Engineer: The target is the cell wall-active antibiotics response 4TMS protein YvqF, from Geodermatophilaceae.

Target sequence: MTTSRSRSAALRRLRPWLFGWFAFQAVVAVTGWLLARRRDEGDETSTSIRRAITHSGVELRPTNPELSRLRLDLAMAGGEIDLTALPLPPHGIDLTVRAMMAGLAVRVPADWRVWWRFRGVGGIGTDGSLQRTHDEHAADLRIHAVVVFGGIGVEAG

Starting binder: DEELDKAKNEVKDLAIKAGGSTGLWIQEALKGAEKVAEKDDEISKIIAFLWLKQTIQNYFLLQKAKN

Co-folded model of the target and the binder:
């Protein structure tokens, strides 16, 4: 198997890196677990939701029309947020994402206006039907993102 | 260089196959890795590409595991 043979060669040259990588992942897992115990907040019926996820996935479909705040801390993790069950939020929703080696998939109703600010390595990708606003105060969803290796995808519909 | 282009195309194909918001974030992660790889440093290119692959693999494995 080409994959198996290639992995063996890479393992011999990258062996110290693999041990360091595994130790790093263990530190991330412990830190994330402790953070989640201390800071996780709310559920899909809440007005404010916070999740710290490491080496795992999160899937949120909020249902409270008064949702105002979502905060995700992702490390070596994946997330899916589906906002399509919500009516137009009266004061908008603040989504704060801090991520490392993570992907976040976001779905919003097509009639929402979305604003974002992204820092880091990666980006926020949007489909062509998404309504973007450059006025933060006019936005129905406001995204503040800091990402190291990863991305956020925002789909209308 | 050719291996990087091949793997880059594999990521693009995966993003198209995944579609939707998942495909969109994969494409943005690829853009980030390409920006880091713009350095002439071979080590930087290898690190950026390994991070990209790990990020994508972790996403799909962890989404599968939560089920």
């Amino acid at each position: 198997m080409t994959t198996s043979r290639s992995r063996s060669a890479a393992l011999r040259r990258l062996r110290p890196w693999l041990f360091g990588w595994f130790a790093f992942q263990a530190v991330v897992a412990v830190t994330g677990w402790l953070l989640a115990r201390r800071r996780d907040e709310g559920d899909e019926t809440s007005t404010s939701i916070r999740r710290a996820i490491t080496h795992s996935g999160v899937e949120l479909r909020p249902t409270n029309p008064e949702l105002s705040r979502l905060r995700l801390d992702l490390a070596m993790a994946g997330g899916e947020i589906d906002l399509t069950a919500l009516p137009l939020p009266p004061h908008g929703i603040d989504l704060t994402v801090r991520a490392m080696m993570a992907g976040l998939a976001v779905r919003v109703p097509a009639d929402w206006r979305v604003w974002w600010r992204f820092r880091g390595v990666g980006g926020i990708g949007t489909d062509g039907s998404l309504q973007r606003t450059h006025d933060e105060h006019a936005a129905d969803l406001r995204i503040h993102a800091v990402v190291v290796f990863g991305g956020i995808g925002v789909e209308a519909g | 260089d050719e291996e990087l282009d091949k793997a880059k195309n594999e990521v693009k194909d995966l993003a198209i196959k995944a579609g939707g918001s998942t495909g969109l974030w994969i494409q943005e992660a690829l853009k980030g890795a390409e920006k880091v790889a713009e350095k002439d440093d071979e080590i930087s290119k290898i690190i950026a590409f390994l991070w990209l692959k790990q990020t994508i693999q972790n996403y799909f494995l962890l989404q599968k595991a939560k089920n």

Analyst: Every structure and binding outcome here comes from computation, not measurement.

Engineer: The first trial is L62I. The binder's L62 rests against target H55, S56 and A77. What happens?

Analyst: It is predicted to be neutral, so the starting design remains the incumbent. I62 keeps target S56 and A77 and trades H55 for G57, suggesting that either branching pattern fits.

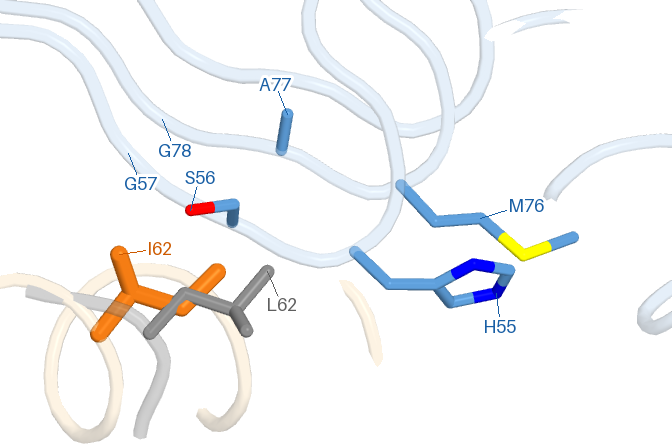
Binder edit L62I near target H55, S56, G57 and A77, with the old side chain gray, the new one orange and target residues blue. Each close-up shows one of several predicted models, with close polar atoms joined by dashes; the text goes by what most predictions agree on, which may be fewer bonds.

Engineer: And S21T/Q54I? S21 touches target A105 and G153, and its backbone hydrogen-bonds to E155. Q54 meets target W21 and M101.

Analyst: Predicted affinity is lower. No reliable binding arrangement emerges, so either edit could be responsible.

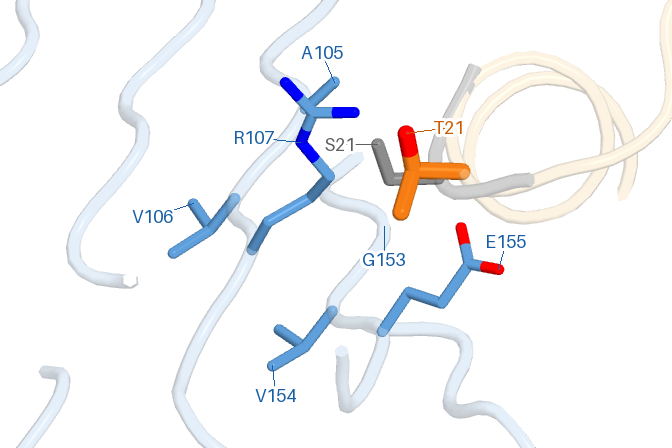
S21T beside target A105, G153 and E155.

Engineer: What about S21N/L62I, at that same serine and leucine?

Analyst: This is predicted to be deleterious, again without a dependable placement. L62I alone is neutral, which points to asparagine, perhaps too bulky so close to the target's strands.

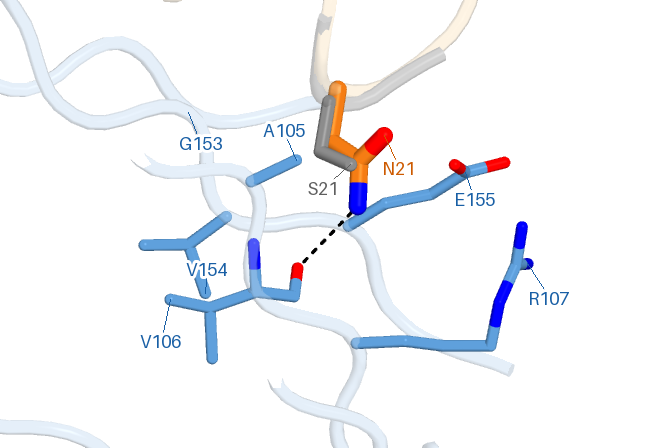
S21N beside target A105, G153 and E155.

Engineer: Next is L24V/V36W. L24 lies on target G125, T126 and D127, while V36 grazes V121.

Analyst: Predicted affinity is about unchanged, and the incumbent stays. V24 adds target G153 and W36 settles against V121, so extra contact need not bring a benefit.

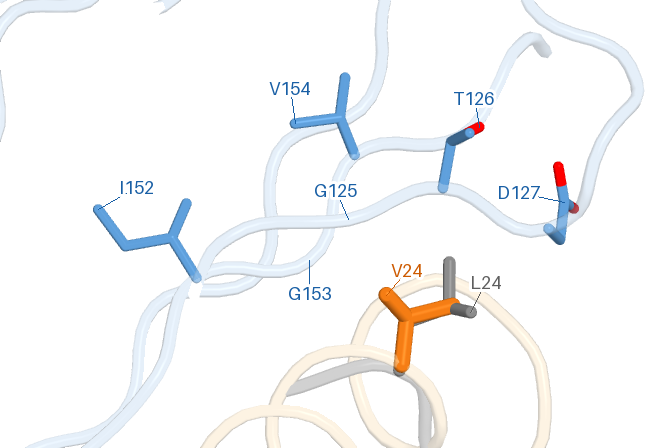
L24V against target G125, T126, D127 and G153.

Engineer: How does I46T/L62K fare? I46 has no consistent target partner, and L62 sits by target H55, S56 and A77.

Analyst: It gives a predicted gain and becomes the incumbent. K62 hydrogen-bonds to the backbone of target H55 and still touches S56, while T46 makes no lasting contact. The bond may help, but so might a more polar residue at 46.

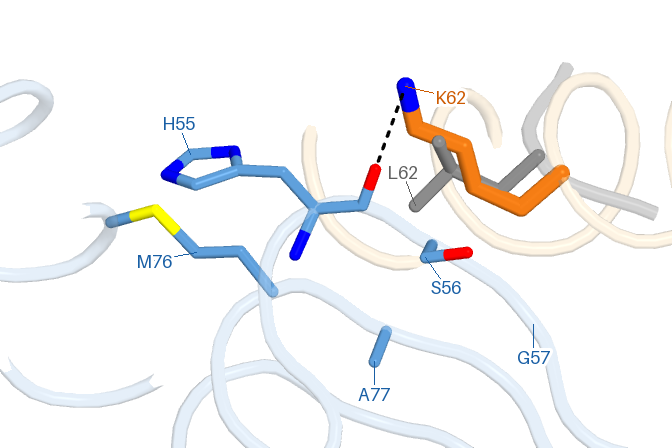
L62K near target H55, S56 and A77.

Engineer: Now S21L/N58L. S21 is by target A105, G153 and E155, and N58 just brushes M76.

Analyst: This is expected to be a much weaker binder. Its position on the target is uncertain. Crowding at 21 would fit the earlier trials, though losing the amide at 58 could also matter.

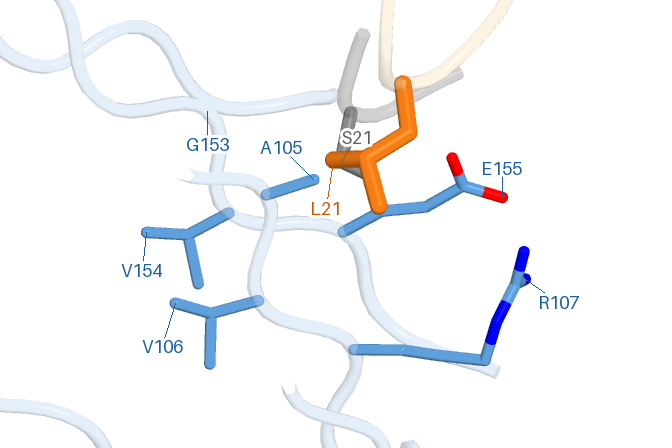
S21L beside target A105, G153 and E155.

Engineer: What does G20A do? This binder loop glycine only skims target E155.

Analyst: It brings a predicted loss. A20 skims E155 too, so contacts offer no explanation. The loop may need a backbone shape that glycine adopts more easily.

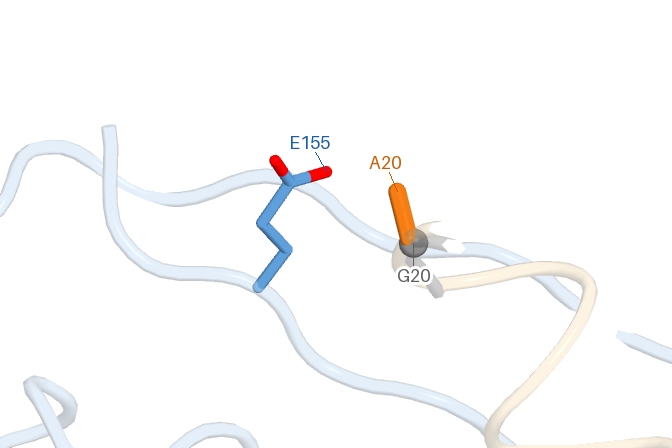
G20A near target E155.

Engineer: Then A29N, in the binder's second helix, where alanine rests on target G150?

Analyst: The predicted gain is large, making this the incumbent. N29 still touches G150, but the binder shifts. Its L24 reaches target G153, I47 reaches F149 and L50 reaches W21. Meanwhile binder A33 and L52 leave target F149, and S21 leaves G153. The benefit probably comes from this reseating.

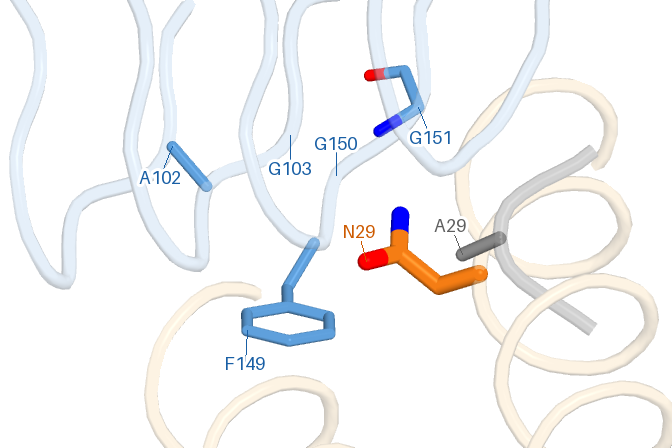
A29N by target F149, G150 and G151.

Engineer: What about E28H? E28 lies along target G123, I124 and G125.

Analyst: It is predicted to be deleterious. H28 keeps those neighbours and hydrogen-bonds to the backbone of G125, but binder L24 loses its contact there. The ring may suit this flat stretch less well than a flexible glutamate.

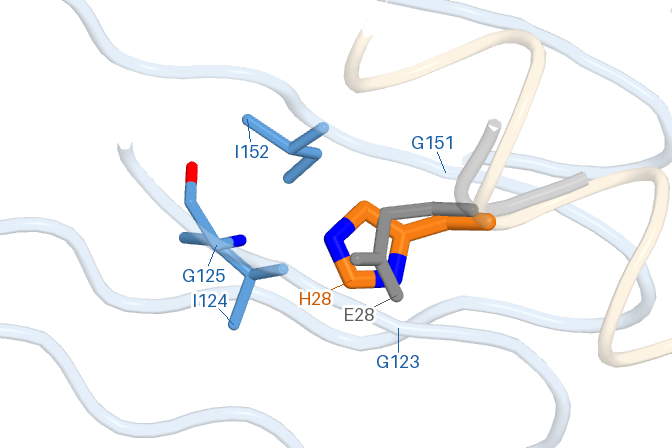
H28 replacing E28 along target G123, I124 and G125.

Engineer: And K66Q, where the lysine touches target E59?

Analyst: Predicted affinity holds about level, so the incumbent stays. Q66 also touches E59, suggesting that positive charge is dispensable here.

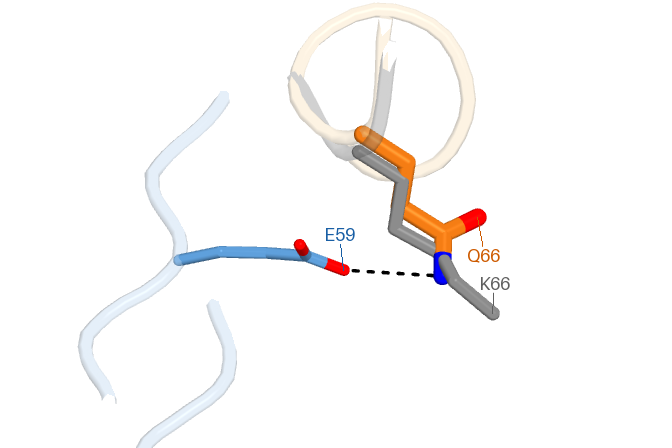
K66Q beside target E59.

Engineer: Next comes E28D/W51F. E28 covers target G123 through G125. W51 now meets target M101, V121, G122, F149 and G150, and hydrogen-bonds to the backbone of F149.

Analyst: Predicted affinity is far lower. D28 bonds to the backbone of target G125 but packs only against G123. F51 loses V121, G122 and the hydrogen bond, having a smaller ring and no NH. Both shorter reaches could contribute.

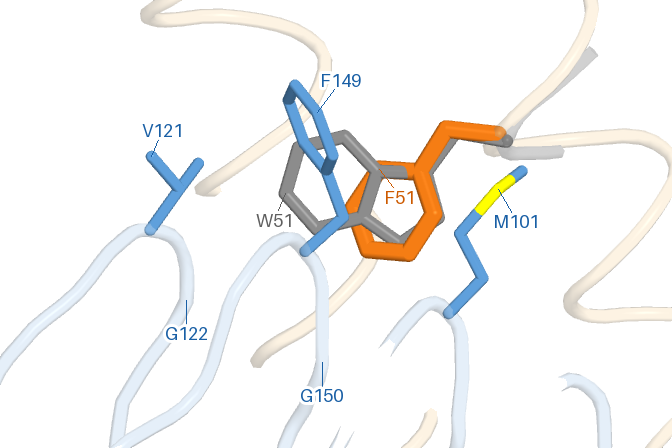
W51F among target M101, V121, G122, F149 and G150.

Engineer: How about E28K/K66R, at the residues touching target G123 through G125 and E59, respectively?

Analyst: The pair is expected to be a weaker binder. K28 keeps the same neighbours, and R66 forms salt bridges with target E59 and E80. The contacts don't account for the loss, though every replacement tried at 28 appears in a design that ranks lower.

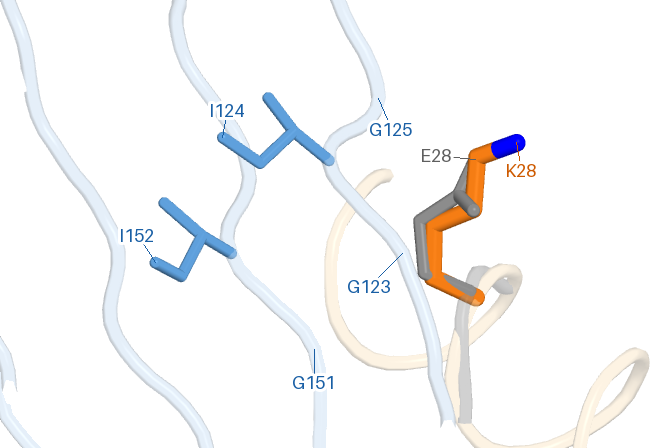
E28K along target G123, I124 and G125.

Engineer: What follows from L61P? L61, in the binder's third helix, leans on target H55 and S56.

Analyst: A predicted loss. P61 has no steady contact, and binder N58 and A65 lose their packing on target M76 and G57, respectively. Proline lacks a backbone NH and probably distorts the helix.

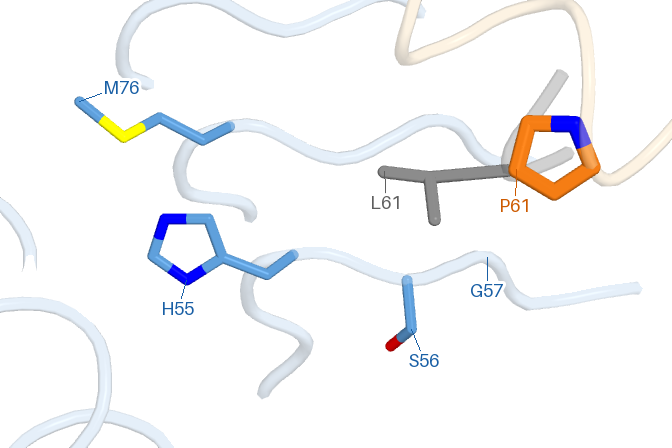
L61P near target H55, S56 and G57.

Engineer: Now L50F/W51F. L50 touches target W21, and W51 sits in its site around target M101 and F149.

Analyst: Predicted affinity is lower. F50 meets target L18 instead of W21, and F51 again gives up V121, G122 and the bond to F149. That recurrence suggests tryptophan matters, though W51F is never tried alone.

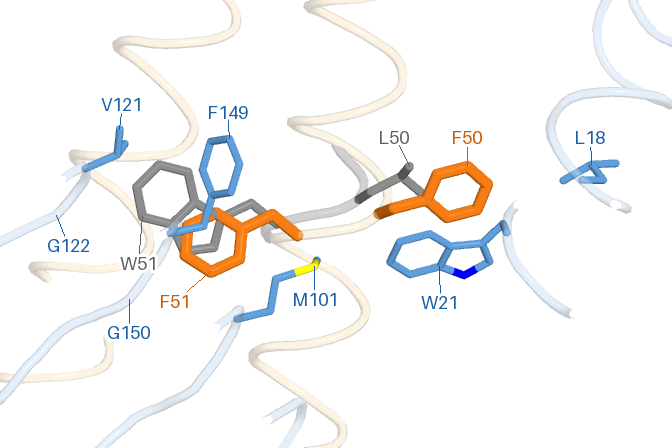
L50F/W51F with target L18, W21, M101 and F149.

Engineer: And N58R? N58 now packs against target M76 and A77 and hydrogen-bonds to the backbones of A77 and M101.

Analyst: It is predicted to be strongly deleterious. R58 bonds to the backbone of target M76 instead. Binder W51 loses target M101, and A65 loses G57 and V58. A short amide seems to bridge backbone groups here, whereas the long arginine may disturb the helix's seating.

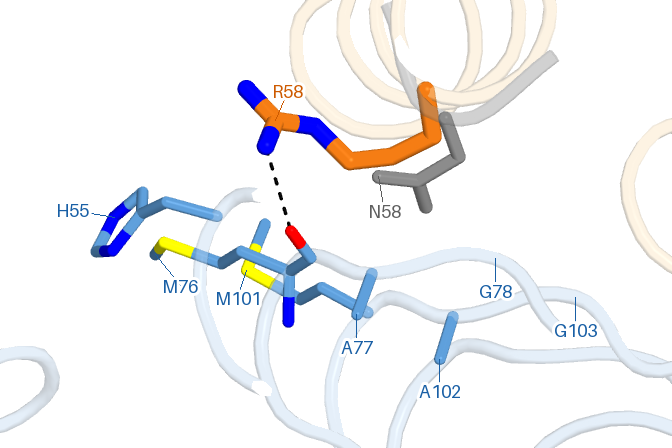
N58R among target M76, A77 and M101.

Engineer: What about F60K/K62L? F60 has no regular target contact. K62 now lies on target G78, G79 and E80, with a salt bridge to E80.

Analyst: This is expected to be a stronger binder and takes over as the incumbent. L62 covers the same residues, binder K66 picks up the salt bridge to target E80, and K60 makes no steady contact. Leucine may suit the glycine patch in the shifted arrangement, or replacing an unengaged phenylalanine may help. The trial cannot separate these.

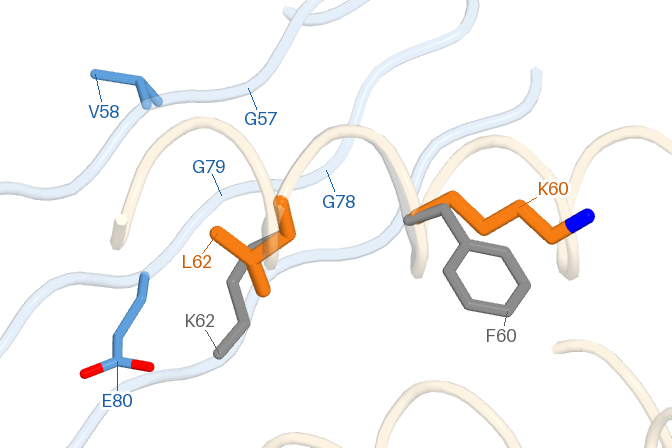
F60K/K62L with target G78, G79 and E80.

Engineer: Then S21G? S21 touches target A105 and hydrogen-bonds to E155, both through its backbone and through its side chain.

Analyst: It is predicted to be neutral, and the incumbent stands. G21 keeps only the backbone bond, while binder W25 gains target G151. Small size apparently matters more here than the hydroxyl.

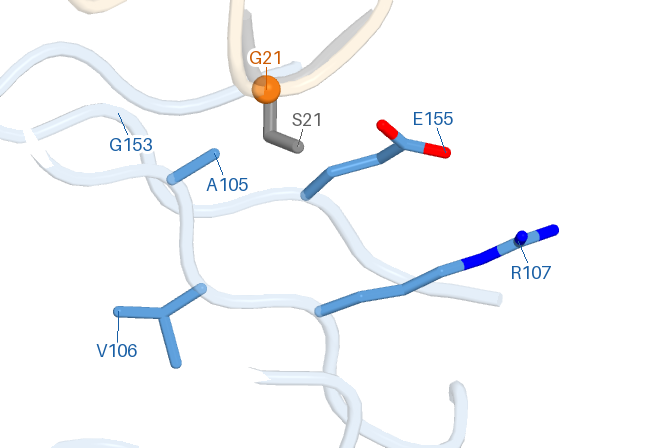
S21G beside target A105 and E155.

Engineer: And G20S/I47F? G20 grazes target E155, and I47 rests on F149.

Analyst: That pair gives a predicted loss. Both new residues keep those partners, but binder W51 loses target G122, G150 and its bond to F149. The larger F47 may displace it, and losing the loop glycine could also cost, as with G20A.

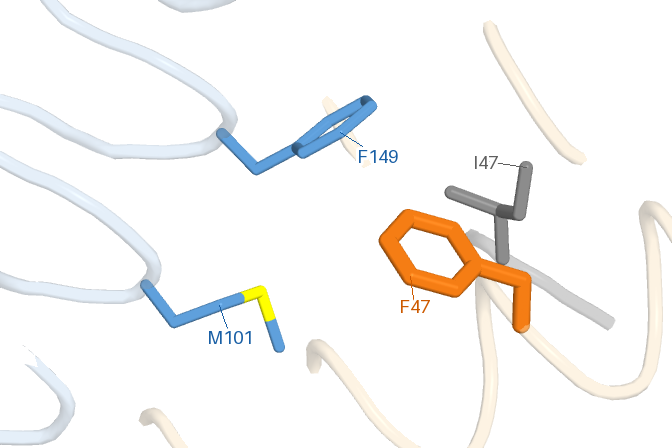
I47F near target M101 and F149.

Engineer: Which design is best overall?

Analyst: The incumbent carrying A29N/I46T/F60K, with position 62 back to leucine. Its predicted affinity is far higher than the starting design's, and its interface is modelled with confidence.

Final binder: DEELDKAKNEVKDLAIKAGGSTGLWIQENLKGAEKVAEKDDEISKTIAFLWLKQTIQNYKLLQKAKN

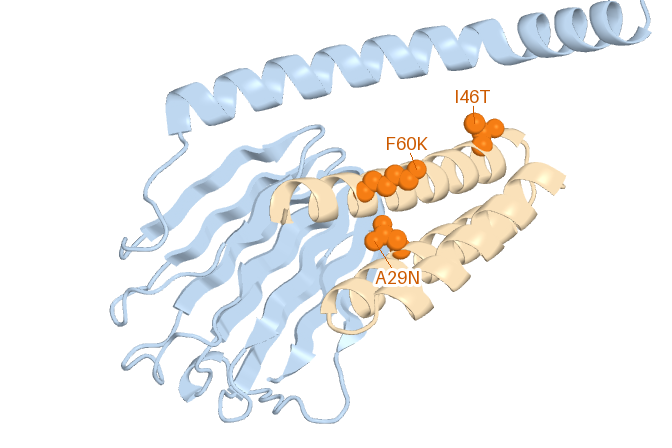
The final complex, with the target pale blue, the binder pale orange and side chains that differ from the start as orange spheres.

Engineer: What does this target want from a binder?

Analyst: The predictions favor helices lying close against its glycine-rich strands, where the backbone is accessible. In the binder's second helix, they favor a small residue at 21 bonding to target E155, glutamate at 28 along target G123 through G125, and asparagine at 29 over target G150. Binder L24 and W25 add packing, although W25 is never varied. Glycine is preferred at loop position 20.

In the third helix, they favor tryptophan at 51 and asparagine at 58, both hydrogen-bonding to target backbone. Binder I47, L50 and L61 supply aliphatic packing on target F149, W21 and H55, respectively. Positions 62 and 66 are more forgiving, and polar residues at 46 and 60 accompany predicted gains.

They disfavor arginine at 58, proline at 61 and, on the evidence of paired edits, bulk at 21 or phenylalanine at 47, 50 or 51. An added hydrogen bond or salt bridge does not by itself ensure higher predicted affinity.